# Reading a minibinder interface with the phosphatase KdsC

The starting design is a 66-residue minibinder that lays its first strand alongside a strand of its target, 3-deoxy-D-manno-octulosonate 8-phosphate phosphatase KdsC from Pseudomonadota.

Target sequence: MANQKIINKAKAIRLLLLDVDGVLTDGCLYYGNNGEELKAFNIQDGLGIKLLQRNGIQVGIITGRTSTLLTRRATELGIELVVQGREDKLIALQETLKETQEQYNYKMEEIAFLGDDLPDVAVIRQVGLGVAVANACEFVVKNSHWQTSTKGGCGAVRELAEMILQAQDKLDSTLEDYL

Starting binder sequence: ELMFKFMATSKEDFEIAKKIVERLVEEHGREKYKAEFFPNDEEDPYGPIYYAYILPKNKSAKDIFV

Predicted complex (target, then binder):
């Protein structure tokens, strides 16, 4: 249910940046006694990411945590832009854009960010389209342009992917490939 | 519809993932959902990886690319 102002922002998006915990996952962390980590990813979010990529919209990840499981998931989905171990997400984004400008030359108005918690706020406020998942904390929602109706780990990435493609008039043609 | 992929890098975590998936299938209905488990590929270049899926009964993990 995006209004025209949000639709106009989505038209400009060329890069979608994602948090992991609470966005690609439901926010639950699973620990073993030896420190190994288990993660559960939503398959429909994965397809949403592939749909964006098929339409020339890059997907990237910025997360405060480091996880080999995330690295494997990113490889599976063809996500090349992965920044782990950075809680200072806006600074990390700015550094990444500078370091990759020969390969990618994105302006902030071309970037969307989907987040759920306080470390995401600085990025959400600066990007062209800052989005909160349905279960994001109130301060994040308050500083976001839009909020998904679905929760993190439960389809929020897929919902945003489809909203961006719809705003760019690409969703119907993309979905027809599956008829 | 529930379609989740649980990923683990050890047999110990895989056993935990399997238990979680079986519980989810029971909780959400065995008439609608199923579990599929994929043990480690010995020759995976990035090290051991295990998958446990909860899927609708009419889907197969082998046909899922994401």
């Amino acid at each position: 249910m995006a209004n025209q102002k949000i639709i106009n922002k989505a038209k400009a998006i060329r890069l979608l940046l994602l948090d992991v915990d609470g966005v690609l996952t439901d926010g639950c962390l699973y620990y073993g006694n030896n420190g190994e980590e288990l993660k559960a990813f939503n398959i429909q979010d994965g397809l949403g990411i592939k749909l964006l990529q098929r339409n020339g919209i890059q997907v990237g990840i910025i997360t405060g945590r480091t996880s080999t499981l995330l690295t494997r998931r990113a490889t599976e989905l063809g996500i090349e832009l992965v920044v782990q171990g950075r809680e200072d997400k806006l600074i990390a984004l700015q550094e990444t854009l500078k370091e990759t400008q020969e390969q990618y030359n994105y302006k902030m108005e071309e970037i969307a960010f989907l987040g759920d918690d306080l470390p995401d706020v600085a990025v959400i406020r600066q990007v062209g389209l800052g989005v909160a998942v349905a279960n994001a904390c109130e301060f994040v929602v308050k500083n976001s342009h839009w909020q998904t109706s679905t929760k993190g780990g439960c389809g929020a990435v897929r919902e945003l992917a489809e909203m961006i493609l719809q705003a760019q008039d690409k969703l119907d043609s993309t979905l027809e490939d599956y008829l | 519809e529930l379609m989740f992929k649980f990923m683990a890098t050890s047999k110990e975590d895989f056993e935990i993932a399997k238990k979680i998936v079986e519980r989810l299938v029971e909780e959400h209905g065995r008439e609608k959902y199923k579990a599929e488990f994929f043990p480690n590929d010995e020759e995976d270049p990035y090290g051991p990886i295990y998958y446990a899926y909860i899927l609708p009964k009419n889907k197969s993990a082998k046909d899922i690319f994401v």

Binder M3, K5 and M7 form backbone hydrogen bonds with target I43, F41 and K39, respectively. A binder loop carrying D44, Y46, G47 and I49 gathers around target R72, while binder K5 and Y51 meet target E76. At the binder's C-terminus, V66 rests against target I43, G46, L47 and L77.

All structures and binding outcomes here are computed predictions, with no experiment behind them. Each step makes one or two substitutions in the best binder so far, called the reference.

## The paired strand and the chain ends

Step 1 concerns binder F4, which lies against target N42 from the first strand. Consider F4M, which is predicted to improve binding and becomes the reference. The methionine only brushes target A40, F41, I43 and G153. Since it adds no firm contact, the likely advantage is that a flexible chain fits here more easily than a rigid ring.

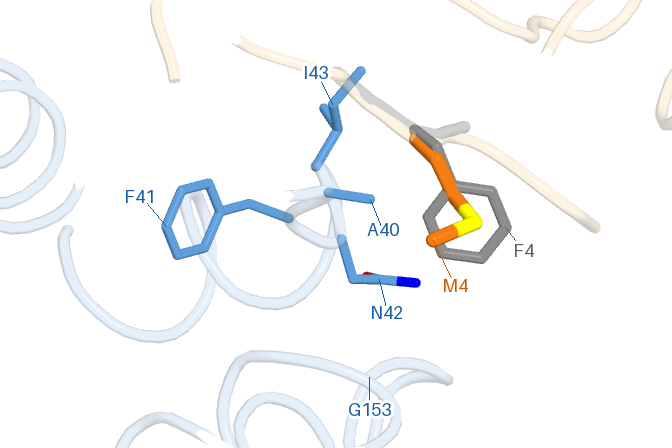
F4M beside target A40, F41, N42, I43 and G153, with the old side chain gray, the new one orange and target residues blue. In every panel, a dashed line is a polar contact in that particular model; a bond that most other predictions lack is treated as absent in the text.

Step 2 pairs T9D and F65N, both in loops. Binder T9 rests on target L69, and binder F65 grazes target E76. When the two are introduced, the complex is predicted to be tighter, and both are carried forward. D9 and N65 keep those same contacts, so the gain has no visible explanation and cannot be assigned to either substitution.

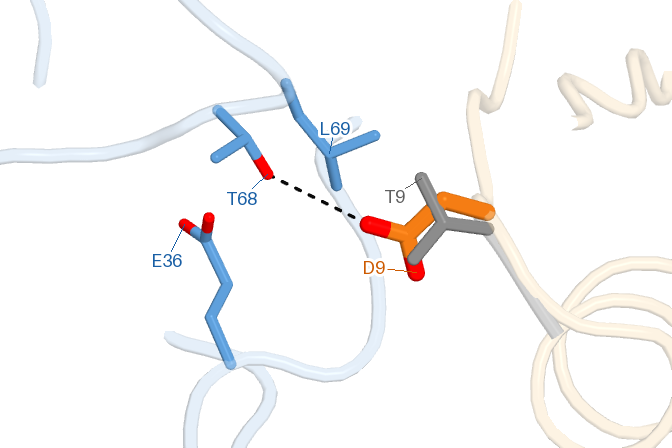
T9D with target E36, T68 and L69.

Step 3 combines A8F and V66R. Binder A8, in the first strand, lightly touches target E37, L38 and L69. Binder V66 sits in its largely nonpolar patch and hydrogen-bonds through the backbone to target R73. The predicted interface is far worse than that of the reference, which stays. No reliable placement of the binder emerges. Phenylalanine may crowd position 8, or arginine may bring charge into the nonpolar patch, but the pair does not separate these possibilities.

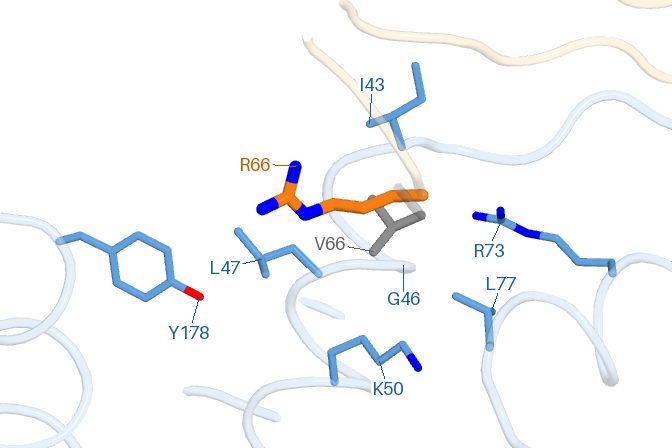
V66R among target I43, G46, L47, K50, R73, L77 and Y178.

Step 4 makes Y51A and Y53M in the third strand. Binder Y51 lies against target E76 and hydrogen-bonds to it, while binder Y53 covers target I43. Predicted binding by this variant trails that of the reference, so it is dropped. M53 still reaches I43 and binder M3 gains contact with target Q44, but A51 has no lasting contact. Losing the tyrosine's hydrogen bond is a plausible cost, though M53 may contribute.

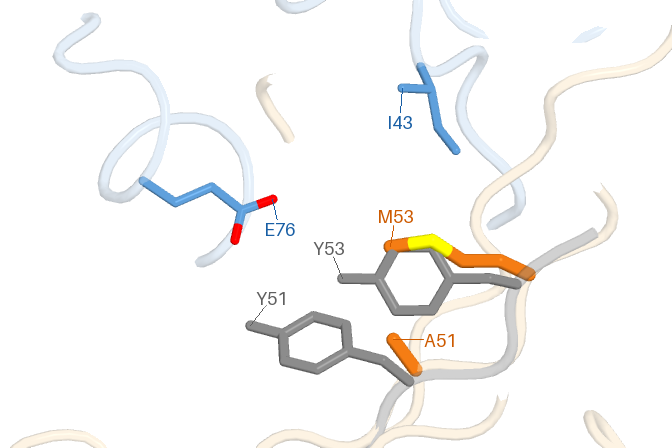
Y53M and Y51A with target I43 and E76.

Step 5 makes E1I at the N-terminus, where binder E1 just reaches target Q44. With E1I installed, the binder is expected to be about equivalent, and the reference is unchanged. Isoleucine touches Q44 just as lightly. A chain end with so little contact probably has little use for either charge or hydrophobic surface.

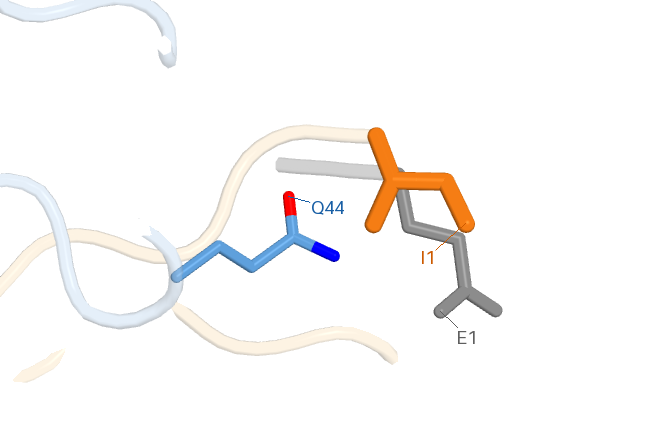
E1I near target Q44.

## The middle of the first strand

Step 6 turns to binder F6, whose ring lies on target A40. Consider F6D, which is predicted to worsen binding greatly and is discarded. The model cannot settle on a bound arrangement. Aspartate removes a broad nonpolar surface, adds a charge that is costly to bury and is a poor strand former, any of which could unsettle the pairing.

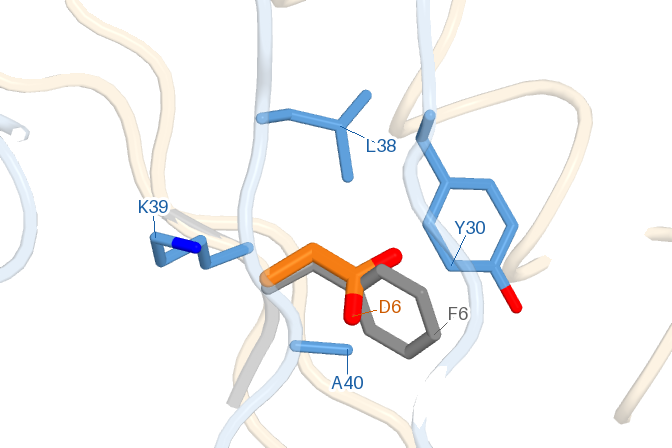
F6D with target Y30, L38, K39 and A40.

Step 7 tests the reversal M4F. In the current reference, binder M4 sits against target A40. When M4F is introduced, the modelled complex is weaker, so methionine stays. The ring contacts target N42 and G153 in place of A40. This agrees with step 1 and suggests that the ring fits less well even though it finds partners.

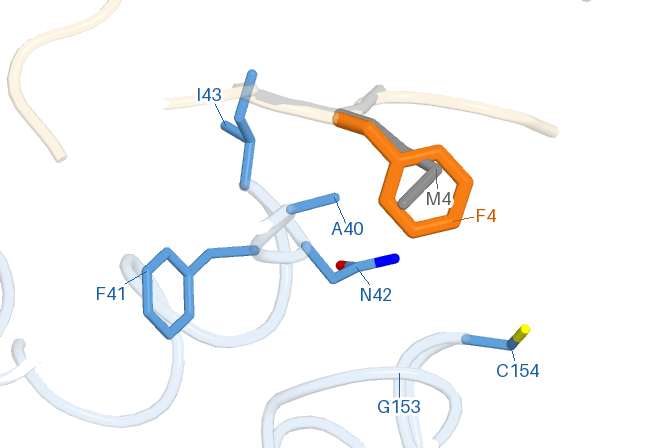
M4F with target A40, F41, N42, I43, G153 and C154.

Step 8 makes M4A, shortening the same binder side chain that rests on target A40. The predicted interface is worse than the reference's, and the substitution is not kept. Alanine only skims target F41 and I43. Farther off, binder D13 shifts from target E37 to E36, and binder D9 also nears that acidic residue. Removing the ring is apparently not enough, and position 4 seems to need some length as well.

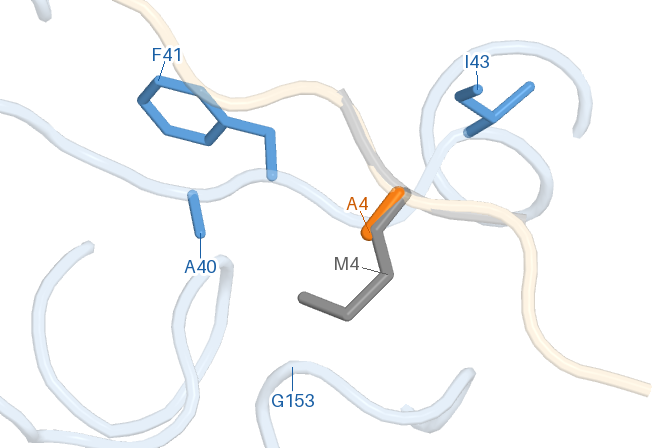
M4A with target A40, F41, I43 and G153.

Step 9 makes K5A. Besides its backbone bond to target F41, binder K5 lies across target I43 and forms a salt bridge with E76, close to the like-charged R73. Predicted binding by the K5A variant falls far behind the reference, and lysine remains. The backbone bond survives, but the side-chain contacts vanish, and binder Y51 no longer packs against E76. Binder M3, F6 and Y46 pick up contacts without making up the loss. Lysine probably serves twice, as a nonpolar stem and a charged tip.

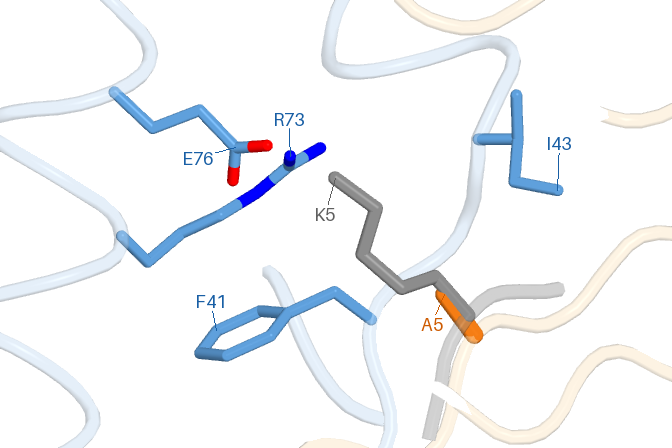
K5A with target F41, I43, R73 and E76.

## The margins of the sheet and the neighboring loops

Step 10 makes N65Q near the C-terminus, where binder N65 has only glancing contact with target E76. With N65Q installed, predicted binding is essentially the same, and the reference keeps asparagine. Glutamine also just grazes E76. Lengthening an amide by one carbon seems to matter little at the edge of the interface.

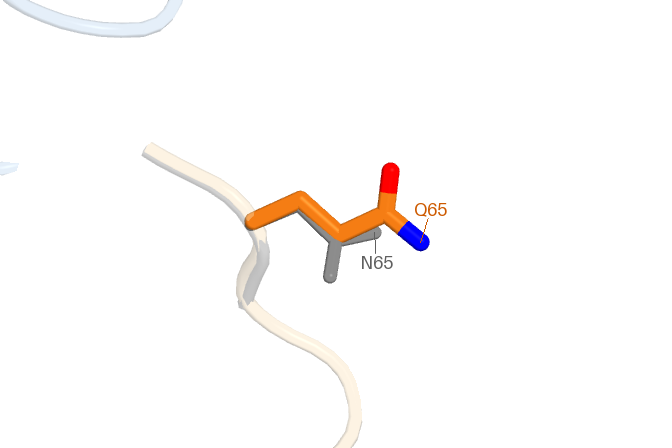
N65Q, with no target residue close enough to be drawn.

Step 11 returns to binder A8 and its faint contacts with target E37, L38 and L69. Consider A8G, which is predicted to weaken binding sharply and is set aside. Glycine keeps those faint contacts, and binder D13 gains one with L38, so contacts do not explain the drop. Glycine's backbone freedom may destabilize the strand that pairs with the target.

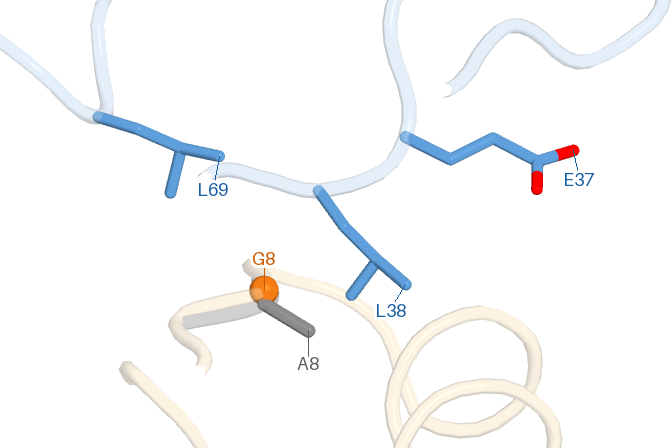
A8G with target E37, L38 and L69.

Step 12 makes L55K in the third strand, where binder L55 brushes target I43. When L55K is introduced, the predicted complex is much weaker, and leucine is retained. K55 presses more fully on I43, and binder M3 gains a backbone hydrogen bond to target N42 and contact with Q44. However, binder K5 loses its packing against I43, as does binder Y51 against target E76. A charge at this nonpolar spot may disturb more useful neighbors.

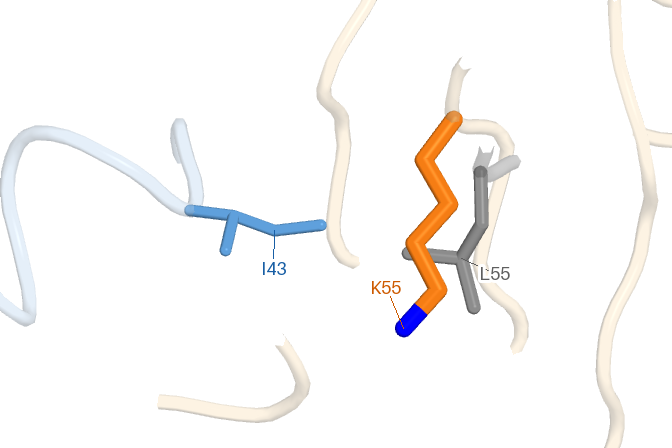
L55K beside target I43.

Step 13 combines M4F with G47K. Binder M4 rests on target A40, and binder G47 makes a backbone hydrogen bond from its loop to target R72. The predicted interface is far poorer than the reference's, and neither substitution is kept. F4 lies against target N42, and K47 makes no stable contact, although binder Y51 now hydrogen-bonds to R72 and binder V66 reaches target K50. M4F alone costs less, so G47K probably adds damage, perhaps by straining the loop or bringing positive charge toward arginine.

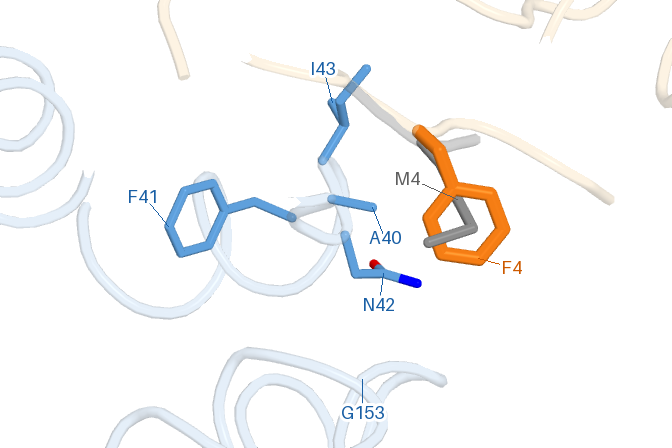
M4F with target A40, F41, N42, I43 and G153.

## Polar side chains around the interface

Step 14 makes M4E, again replacing the binder methionine that lies on target A40. Predicted binding by this variant resembles that of the reference, which keeps M4. Glutamate lightly touches target F41, I43 and G153, while binder M3 gains contact with target Q44. Methionine and glutamate both outdo alanine and phenylalanine, suggesting that a long, flexible shape matters more here than hydrophobicity.

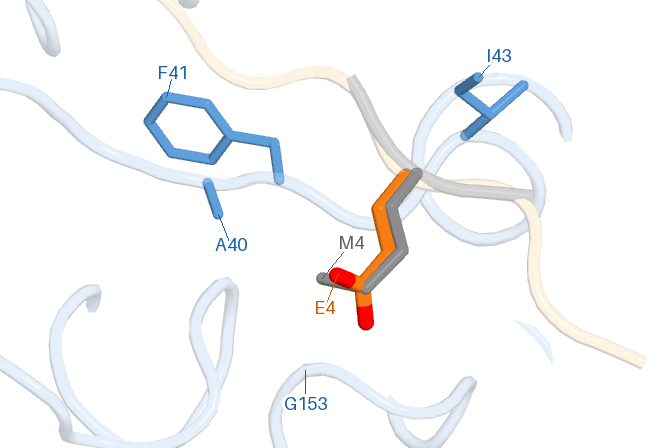
M4E with target A40, F41, I43 and G153.

Step 15 pairs E1H with K5E. Binder E1 grazes target Q44, and binder K5 bonds to the backbone of target F41, covers I43 and bridges to E76 near R73. With both installed, the binder is expected to be inferior, and they are dropped. H1 makes no persistent contact. E5 keeps the F41 and I43 contacts but now bridges to R73, with E76 as its like-charged neighbor. Binder M7, Y46 and Y51 also gain contacts. The loss is smaller than with K5A, perhaps because a long side chain remains, though E1H prevents a clean comparison.

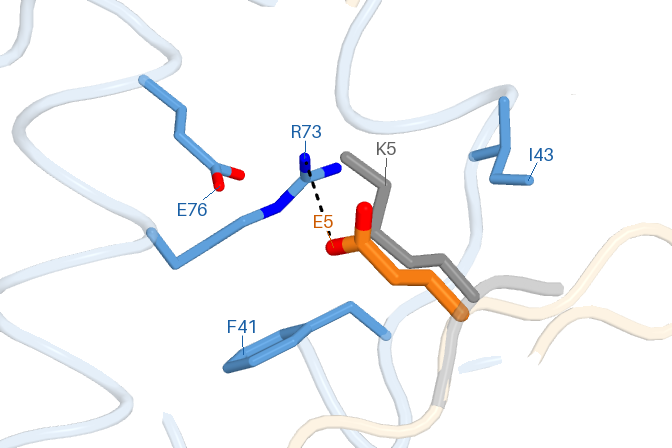
K5E with target F41, I43, R73 and E76.

Step 16 combines I49V and L55E. Binder I49 leans on target R72 from the loop, and binder L55 lightly meets target I43. Consider this pair, which is predicted to impair binding severely and is not adopted. The model gives no dependable docked structure. As in step 12, position 55 receives a charge, which makes L55E a suspect, but the shorter valine could also weaken support for R72.

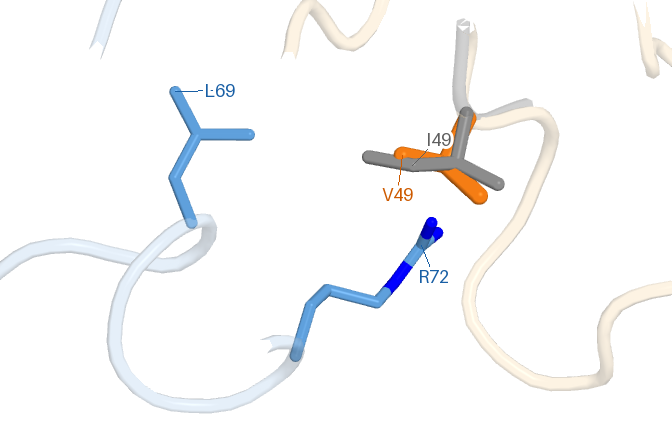
I49V with target L69 and R72.

Step 17 makes D13G in the first helix, where binder D13 sits against target E37, one negative charge beside another. When D13G is introduced, the complex is predicted to be much tighter, and this variant becomes the reference. G13 forms a backbone hydrogen bond to E37, and binder I16 now packs against that glutamate too. Removing the side chain probably relieves repulsion and lets the helix approach more closely.

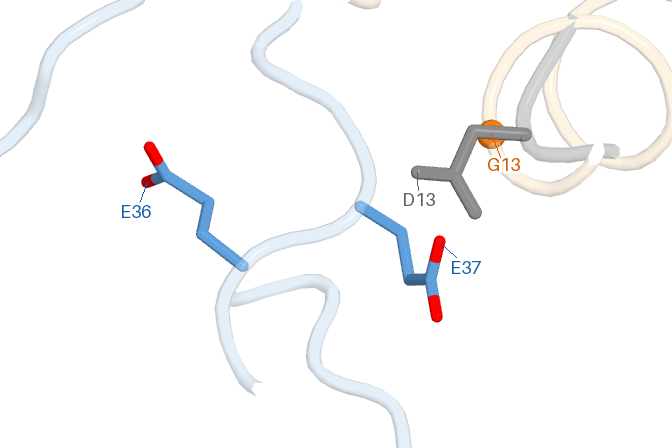
D13G with target E36 and E37.

Step 18 makes D44N in the loop, where binder D44 forms a salt bridge with target R72. The predicted interface is about equal to the reference's, so aspartate stays. Asparagine loses the bridge and only brushes R72. The ion pair may contribute little because water competes for it and other loop residues already hold the arginine.

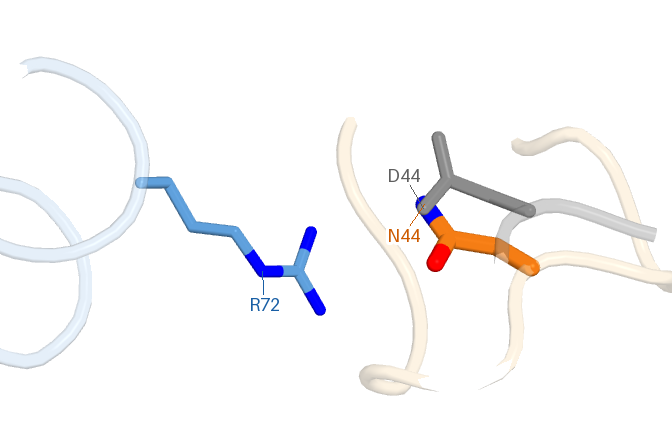
D44N beside target R72.

## The interface as a whole

The best design is the one from step 17, carrying F4M, T9D, D13G and F65N. Its predicted binding is far better than that of the starting design, and its interface is modelled with confidence.

Final binder sequence: ELMMKFMADSKEGFEIAKKIVERLVEEHGREKYKAEFFPNDEEDPYGPIYYAYILPKNKSAKDINV

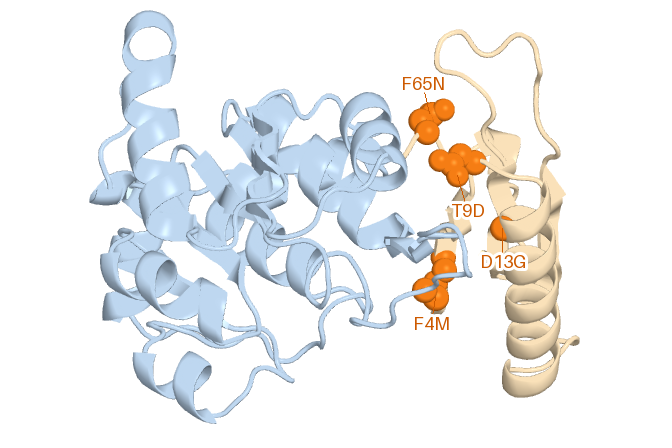
The whole final complex, with the target pale blue, the binder pale orange and side chains that differ from the start as orange spheres.

The predictions favor a binder that pairs its strand with target K39, F41 and I43 through positions 7, 5 and 3. Along that strand they prefer a long, flexible side chain at 4, lysine at 5 toward target E76, phenylalanine at 6 against target L38 and A40, and alanine over glycine at 8. Near target E37 they favor glycine over aspartate at 13, with binder I16 packing alongside. Binder D9 hydrogen-bonds to target T68 in the final model, though its own contribution is untested.

Leucine at binder position 55 is preferred to a charged residue. Paired substitutions give more tentative support for keeping binder G47 and I49 at target R72, Y51 at target E76, and Y53 and V66 against target I43. Binder positions 1, 44 and 65 tolerate the single substitutions tried. What the predictions most clearly discourage is truncating binder K5, putting glycine at 8, placing charge at 6 or 55, or setting an acidic side chain against target E37.